Client: The site that interests me has an exposed cysteine on a helix, surrounded by arginines and lysines. The target is a bacterial LexA repressor DNA-binding domain-containing protein.

Its sequence is: MDCKNKCGGSKKALTEEQKKVLKAMAGLTDPSPCKDIAAAAGLESKSVSCRLRSLKNKGYVDSPQRCRYMITEAGRSAAADAE

The starting minibinder is: SIRATLARGDAYAAALKKAEALPIRTLERILDMHYRSIEYLLDYVAKYDDKEGPPSPELIYIKSRIAEYEDIFVDADEVLKAKRAAAGGANNNN

Modelled complex:
């Protein structure tokens, strides 16, 4: 058994909506409200809000101000790999 | 509870729609409580984001309420910023 697999517990699978959110956020310079991120991504705000929390829990998004979000360096790398 | 949190979120959102009429300290307190409600709901729904299967009608409803609550929070927070700027720019002698 030639094990070159990645370690268990890796969550590399971003959904298409998560990819759209990160790519939209890469183009935003300031922490932005969910509705602005959703508009930039071409998605509805209700589809984006829980994704932002999930991406924050994964370290791809940060929330430096209440109800405002921005991409992290890890998130920028994840968005570039998603292409 | 989720139902109690939604009831509080609705009440805070209603108050925040009238943020222009609120004193700064009152607006600050309501924004804090509203944000706590939002955070609770966000943590709840985020547990289901990576799960397989369609979201329940209850989850869809909660996501819709969160989106509205966040929008109202941001608008009211901008009102607070404007009120603080106005208060800091004019010193009354009284």
């Amino acid at each position: 058994m030639d094990c070159k697999n990645k370690c268990g517990g890796s969550k590399k699978a971003l959904t298409e909506e998560q990819k759209k959110v990160l790519k939209a956020m890469a183009g935003l310079t300031d922490p932005s409200p969910c509705k602005d991120i959703a508009a930039a991504a071409g998605l509805e705000s209700k589809s984006v809000s829980c994704r932002l929390r999930s991406l924050k829990n994964k370290g791809y998004v940060d929330s430096p101000q209440r109800c405002r979000y921005m991409i992290t360096e890890a998130g920028r790398s994840a968005a570039a790999d998603a292409e | 509870s989720i139902r109690a949190t939604l009831a509080r979120g609705d009440a805070y959102a209603a108050a925040l729609k009238k943020a222009e009429a609120l004193p700064i300290r009152t607006l600050e307190r309501i924004l804090d409580m509203h944000y706590r409600s939002i955070e609770y709901l966000l943590d709840y729904v985020a547990k289901y984001d990576d799960k397989e299967g369609p979201p329940s009608p209850e989850l869809i409803y909660i996501k819709s309420r969160i989106a509205e609550y966040e929008d109202i929070f941001v608008d009211a927070d901008e009102v607070l910023k404007a009120k603080r700027a106005a208060a800091g720019g004019a010193n009354n002698n009284n």

How do they meet?

Consultant: Every structure and every effect on binding we discuss is predicted by computation, with nothing measured. The binder's second and third helices lie across that cysteine, the target's Cys50, and present acidic side chains to the target's Lys35, Arg51, Arg53, Arg66 and Arg68. Each round makes substitutions in the best binder so far, which we call the baseline.

Client: The first round changes Asp43 to Met, Val45 to Arg and Asp49 to Asn, all in the second helix. Asp43 pairs with the target's Arg53, Val45 rests on its Cys50, and Asp49 touches that cysteine while forming a salt bridge to its Arg51. What happens?

Consultant: The set is predicted to be severely damaging, and no reliable binding arrangement emerges. Removing acids and adding an arginine probably suits this positive surface poorly, though the effects can't be separated.

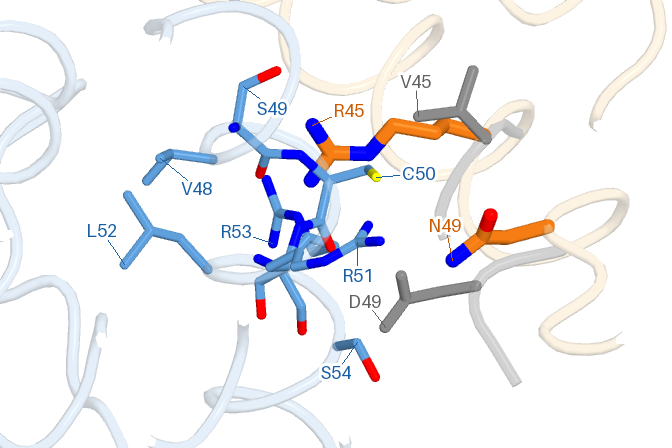
Asp49 to Asn and Val45 to Arg, overlaid on the earlier pose, with old side chains gray, new ones orange and target residues, including Cys50 and Arg51, blue. Each close-up shows one of several predicted models, with close polar atoms joined by dashes; some don't hold up in repeat predictions, and the text doesn't count them.

Client: What about Asp49 to Phe alone, at that same contact with the target's Cys50 and Arg51?

Consultant: This variant is predicted to bind far more weakly and can't be placed with confidence. A bulky, neutral ring likely makes a poor replacement for a carboxylate beside arginine.

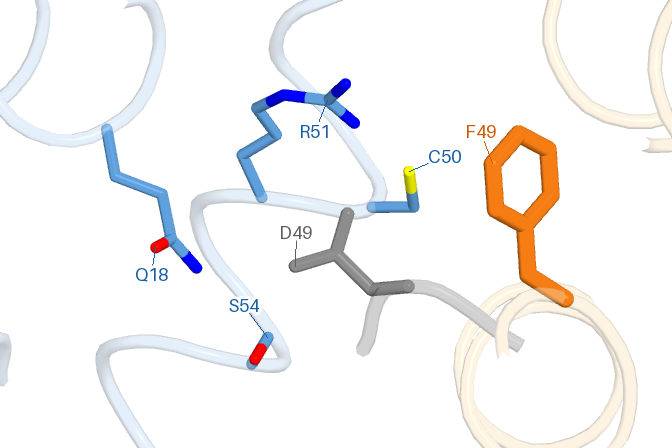
Asp49 to Phe, overlaid on the earlier pose near target Gln18, Cys50, Arg51 and Ser54.

Client: In the third helix, Glu70 lies against the target's Cys67 and hydrogen-bonds to its Tyr69. How does Glu70 to Ala fare?

Consultant: It is predicted to be very damaging, leaving no convincing complex. Alanine has neither the reach nor the hydrogen-bond acceptors of glutamate's side chain, which suggests those contacts matter.

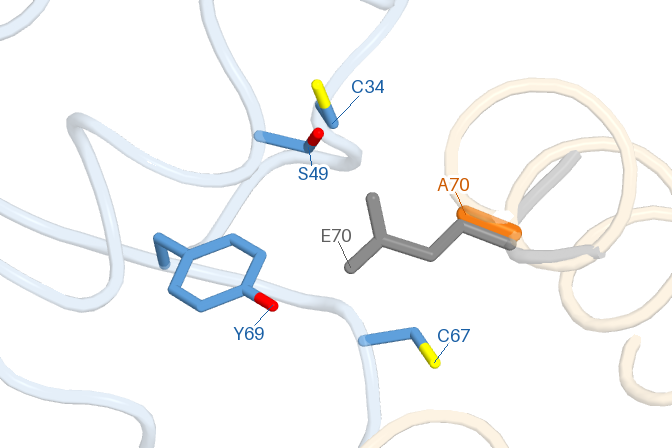
Glu70 to Ala, overlaid on the earlier pose near target Cys67 and Tyr69.

Client: Ala46, in the second helix, sits against the target's Arg53. And Ala46 to Ser?

Consultant: That is predicted to be tolerated, with no real change, so the baseline keeps alanine. Serine only grazes Arg53, and the binder's Asp50 loses its salt bridge to the target's Lys58. Serine may simply be small enough to fit.

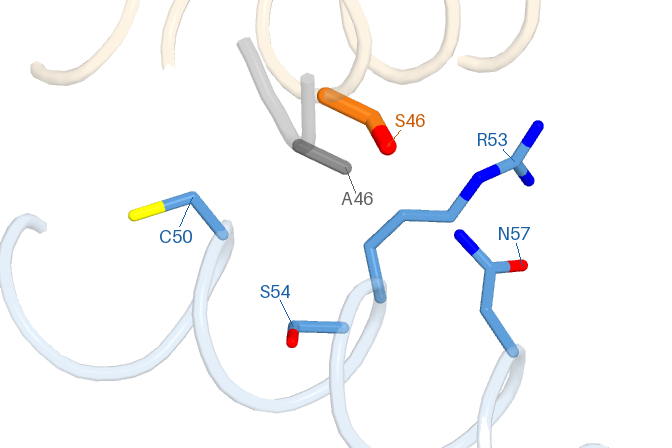
Ala46 to Ser beside target Cys50, Arg53, Ser54 and Asn57.

Client: Next come Arg25 to Lys and Glu39 to Gln in the second helix, with Gly53 to Glu in a loop. Only Glu39 has a steady partner, the target's Arg53.

Consultant: Together they are predicted to be highly damaging, and the binder's placement becomes uncertain. Losing Glu39's salt bridge is the likeliest cause, although replacing a loop glycine could also strain the backbone.

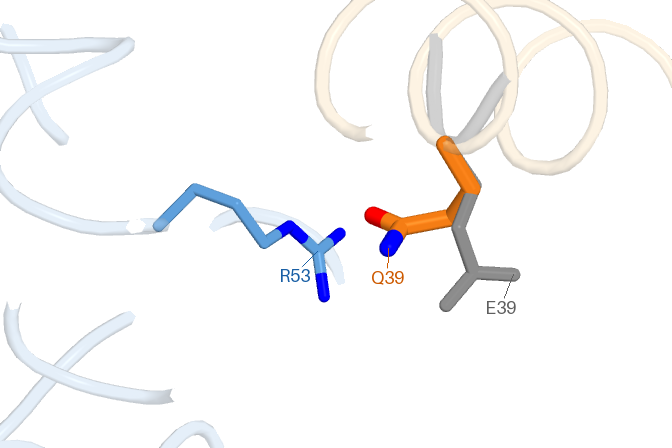
Glu39 to Gln, overlaid on the earlier pose near target Arg53.

Client: Consider Leu42 to Val, Asp49 to Glu and Asp50 to Leu. Leu42, in the second helix, touches the target's Ser49 and Arg53. Asp49 pairs with its Arg51, and Asp50, in the following loop, with its Lys58.

Consultant: The design is predicted to bind much more weakly, with no dependable pose. Position 49 keeps its charge, but its longer side chain, the shorter valine or the lost loop acid could each contribute.

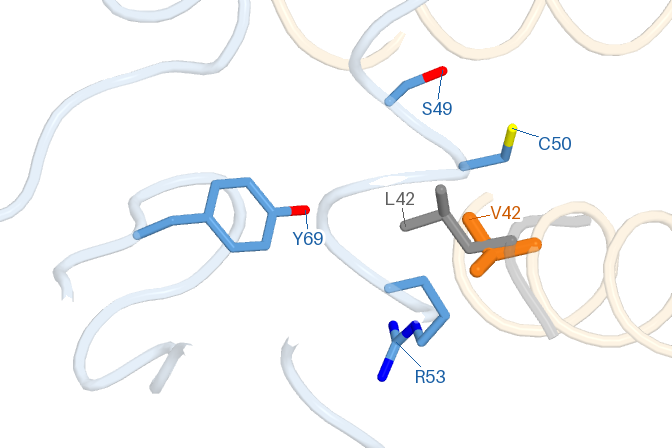
Leu42 to Val, overlaid on the earlier pose near target Ser49 and Arg53.

Client: Suppose the only substitution is Asp50 to Tyr, at the salt bridge with the target's Lys58?

Consultant: It is predicted to be strongly damaging, and no trustworthy complex forms. Lost negative charge or added bulk may be responsible. The bridge alone seems an insufficient explanation, since it also disappears with Ala46 to Ser.

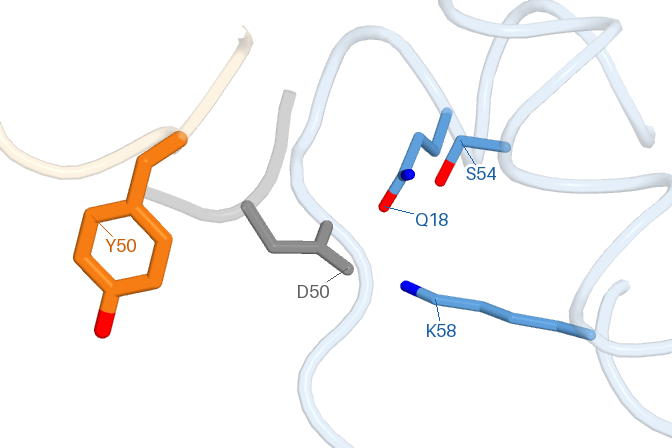
Asp50 to Tyr, overlaid on the earlier pose near target Gln18, Ser54 and Lys58.

Client: And Asp49 to Lys, where the aspartate meets the target's Cys50 and Arg51?

Consultant: With lysine, the binder is predicted to bind far more weakly and has no clear placement. Reversing the charge presumably turns attraction to Arg51 into repulsion.

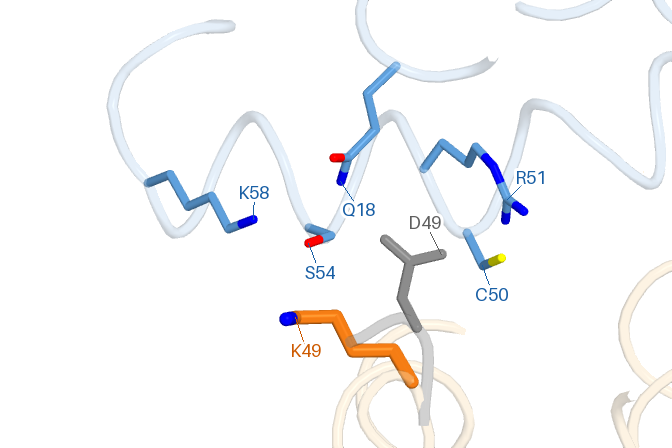
Asp49 to Lys, overlaid on the earlier pose near target Cys50, Arg51 and Lys58.

Client: Another round combines Ala46 to Gln, Asp49 to Ser and Ala67 to Met. Ala46 touches the target's Arg53, Asp49 its Cys50 and Arg51, and Ala67, in the third helix, its Ser45 and Lys46.

Consultant: This combination is predicted to be very damaging, with the interface left unresolved. The acid at 49 goes again, and larger side chains may crowd places where alanine allows a close approach.

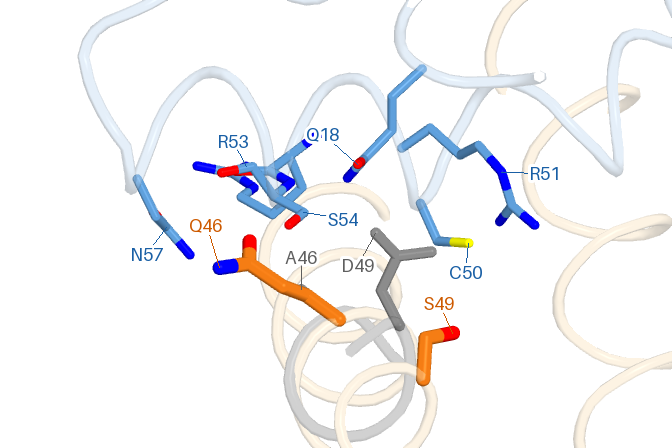
Ala46 to Gln and Asp49 to Ser, overlaid on the earlier pose near target Cys50, Arg51 and Arg53.

Client: What of Ala15 to Lys in the first helix, Leu22 to Ile in a loop, and Glu39 to Gln? Of these, only Glu39 steadily contacts the target, through Arg53.

Consultant: They are predicted to be severely damaging, without a credible pose. Glu39 to Gln now appears in different damaging sets, which points toward its charge mattering without isolating it.

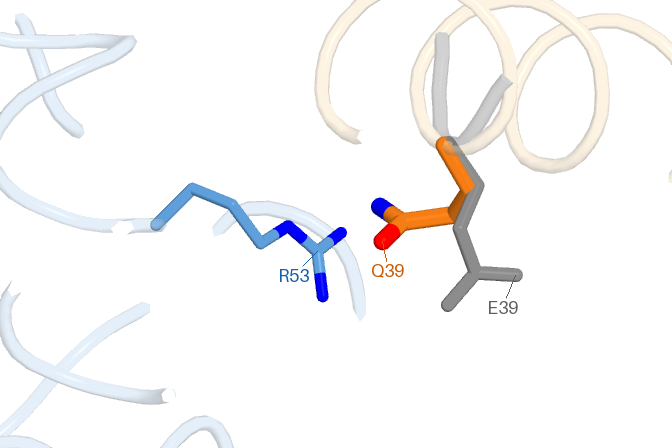
Glu39 to Gln beside target Arg53, with the variant laid onto the earlier pose.

Client: Now take Ile38 to Leu and Val45 to Ala in the second helix, with Phe73 to Tyr in the third. Ile38 brushes the target's Cys67, Val45 meets its Cys50, and Phe73 lies against its Arg66 and Cys67.

Consultant: These are predicted to be advantageous, and all enter the baseline. Leu38 and Tyr73 keep their predecessors' contacts, while Ala45 hardly reaches Cys50. The binder's Ala46 gains packing against the target's Ser54, and Glu70 against its Tyr69, but the binder's Asp71 loses a salt bridge to target Lys35. A subtle reseating is possible, though the contacts don't clearly explain the gain.

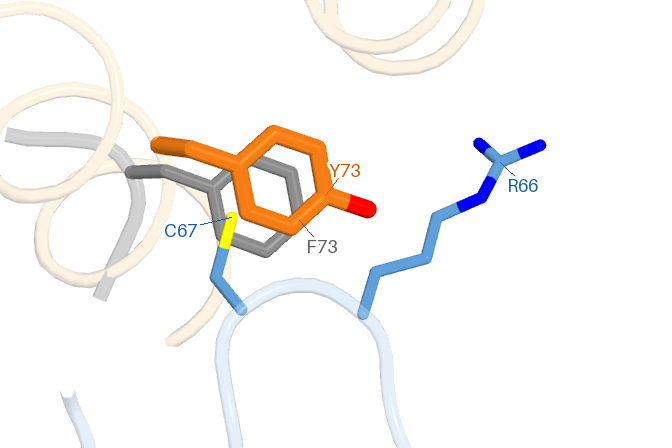
Phe73 to Tyr beside target Arg66 and Cys67.

Client: Pro23 is in a binder loop with no lasting target contact. What does Pro23 to Ser do?

Consultant: It is predicted to be tolerated, making essentially no difference, and isn't carried forward. Serine makes no steady contact either, which probably explains the indifference.

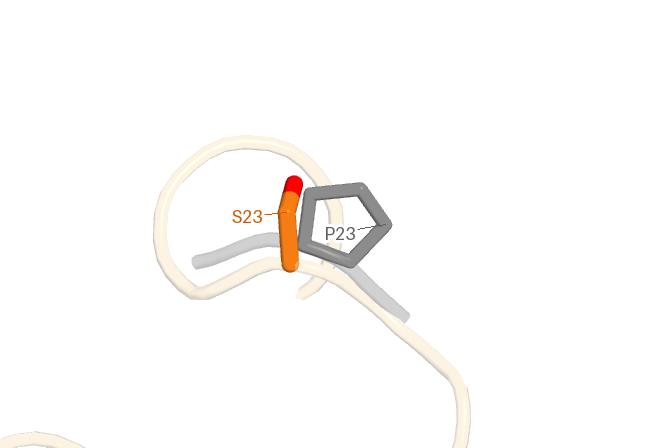
Pro23 to Ser, with no target residue near enough to draw.

Client: Then Ala45 to Ile, with Lys63 to Glu and Glu78 to Ala in the third helix? Ala45 skims the target's Cys50, Lys63 touches that cysteine close to the like-charged Arg51, and Glu78 pairs with the target's Arg68.

Consultant: This design is predicted to bind more tightly and becomes the baseline. Ile45 settles against Cys50, as does the binder's Asp49, and Glu63 forms a salt bridge with Arg51. Ala78 has no steady contact, the binder's Lys81 no longer sits near Arg68, and Ala46 leaves the target's Ser54. Less repulsion and better cover for the cysteine plausibly help, but no single substitution can take the credit.

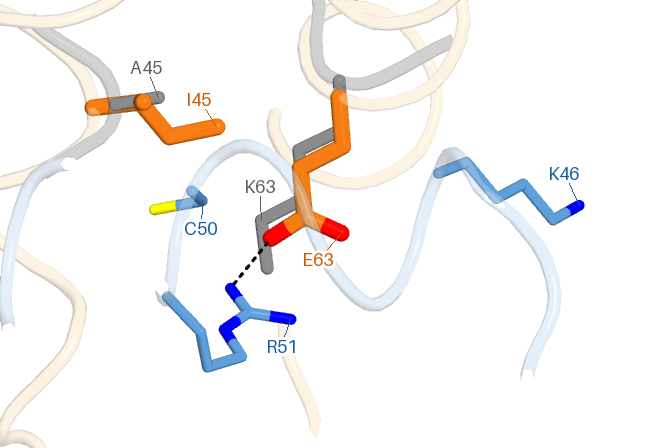
Lys63 to Glu and Ala45 to Ile beside target Lys46, Cys50 and Arg51.

Client: How about Leu38 to Pro, Asp49 to Asn and Tyr73 to Ile? Leu38 grazes the target's Cys67, and Tyr73 covers its Arg66 and Cys67. Asp49 now hydrogen-bonds to the target's Gln18, touches its Cys50 and Ser54, and pairs with its Arg51.

Consultant: The round is predicted to be highly damaging, with no reliable fit. Proline may disrupt the helix, asparagine removes the charge, and isoleucine gives up the aromatic face. Any of these might suffice.

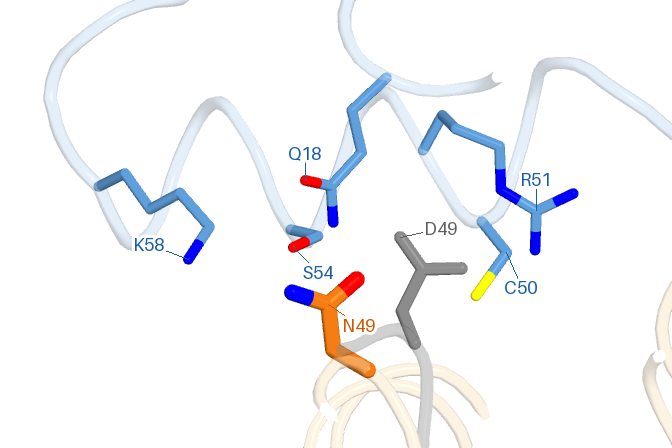
Asp49 to Asn, overlaid on the earlier pose near target Gln18, Cys50, Arg51 and Ser54.

Client: Next are Glu39 to Leu, Ala67 to Val and Glu70 to Lys. Their present target partners are, respectively, Arg53, Ser45 with Lys46, and Tyr69.

Consultant: That binder is predicted to bind much more weakly, and its position is uncertain. Trading acids for a hydrocarbon and a positive charge likely undermines the match to this basic surface.

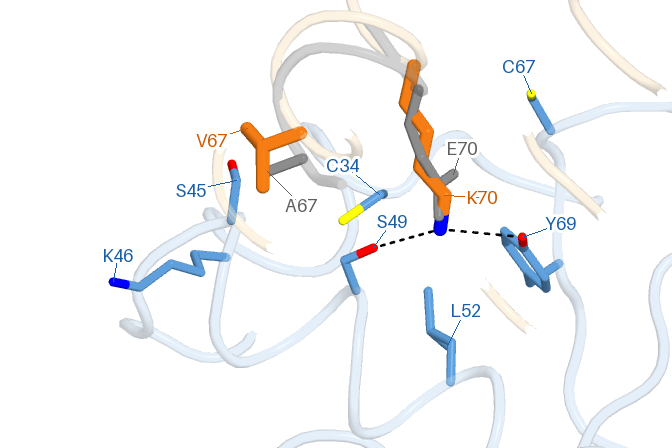
Glu70 to Lys and Ala67 to Val beside target Ser45, Lys46, Cys67 and Tyr69.

Client: What about Leu42 to Met, Ile45 to Leu and Ala67 to Arg? Leu42 leans on the target's Arg53, Ile45 on its Cys50, and Ala67 on its Ser45 and Lys46.

Consultant: They are predicted to be very damaging. Each new residue nevertheless keeps the same partners, while the binder's Glu70 trades packing against target Tyr69 for a hydrogen bond to target Ser49. The contacts explain little, though an arginine beside the target's Lys46 could be unfavorable.

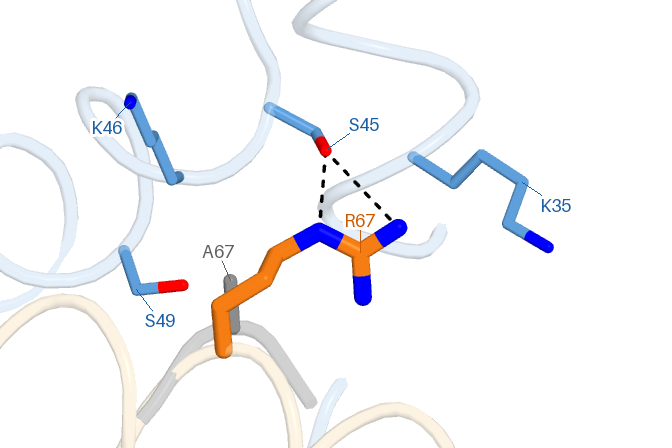
Ala67 to Arg beside target Lys35, Ser45, Lys46 and Ser49.

Client: Take Leu38 to Met, Asp49 to Glu and Val74 to Leu. Leu38 just reaches the target's Cys67, Asp49 sits among its Gln18, Cys50, Arg51 and Ser54, and Val74, in the third helix, touches its Pro33.

Consultant: The variant is predicted to bind more weakly. Met38 rests more fully on Cys67, Leu74 adds the target's Cys67 and Arg68, and Glu49 keeps the Arg51 bridge. However, the binder's Asp50 loses target Gln18 and Lys58, and Glu70 again trades Tyr69 packing for a bond to target Ser49. The larger side chains may be displacing their neighbors.

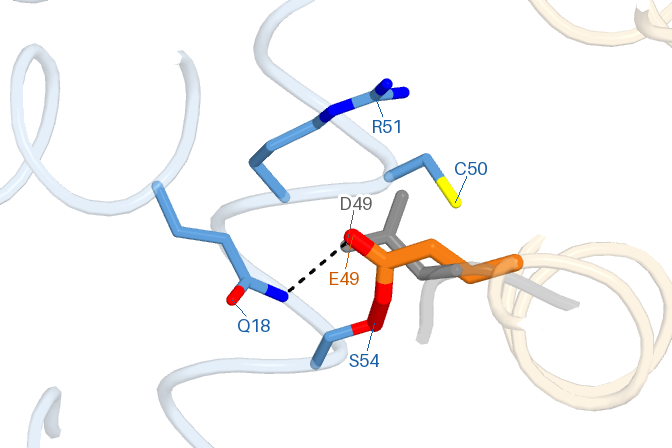
Asp49 to Glu beside target Gln18, Cys50, Arg51 and Ser54.

Client: And Glu63 to Met alone, where the glutamate forms a salt bridge with the target's Arg51?

Consultant: It is predicted to be advantageous and joins the baseline. Met63 gives up the bridge and lies against the target's Lys46 and Cys50. This position seems to reward nonpolar packing over charge pairing, and methionine offers a reach like the original lysine's without its positive charge.

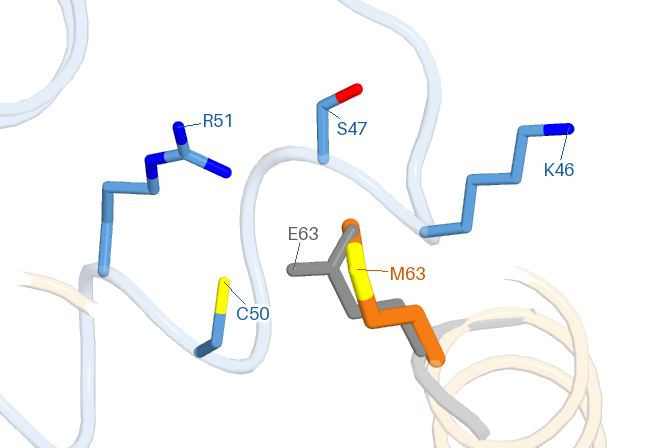
Glu63 to Met beside target Lys46, Ser47, Cys50 and Arg51.

Client: Which design comes out best overall?

Consultant: That one, which is predicted to bind far more tightly than the start, with a confidently modelled interface. It carries Ile38 to Leu, Val45 to Ile, Lys63 to Met, Phe73 to Tyr and Glu78 to Ala.

Its sequence is: SIRATLARGDAYAAALKKAEALPIRTLERILDMHYRSLEYLLDYIAKYDDKEGPPSPELIYIMSRIAEYEDIYVDADAVLKAKRAAAGGANNNN

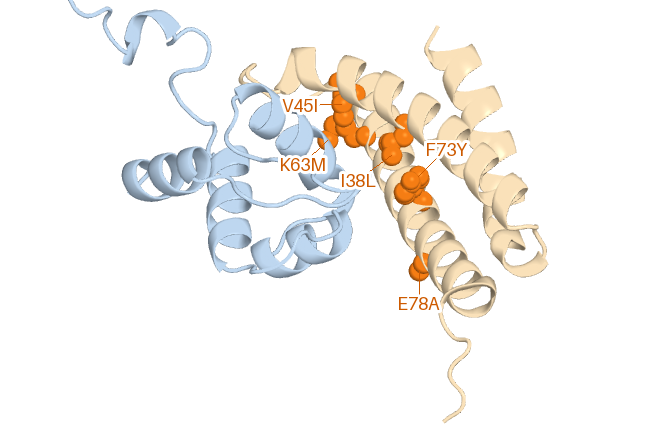
The whole final complex, with the target pale blue, the binder pale orange and side chains that differ from the start as orange spheres.

Client: So what does this target want from a binder?

Consultant: The predictions favor acidic side chains around a nonpolar cover for the target's Cys50. Single substitutions make the clearest case for the binder's Asp49 facing target Arg51, Asp50 near target Gln18 and Lys58, and Glu70 bonded to target Tyr69. Support for Glu39 and Asp43, both paired with target Arg53, comes only from combined substitutions, and Asp32's bridge to target Arg66 is untested.

Over the cysteine, they favor the binder's Met63 and, less certainly, Ile45. The best design also keeps Leu42 against target Arg53, aromatic Tyr35 and Tyr73 against target Arg66 and Cys67, Val74 against target Pro33, and small residues at binder positions 46 and 67.

They argue against stripping the central acids or adding positive charge at the interface, and more tentatively against bulk at those small positions or proline within the second helix. Nor do they reward every salt bridge: the best design does without those from binder positions 71 and 78, and at 63 the predictions prefer a flexible nonpolar side chain to an acid.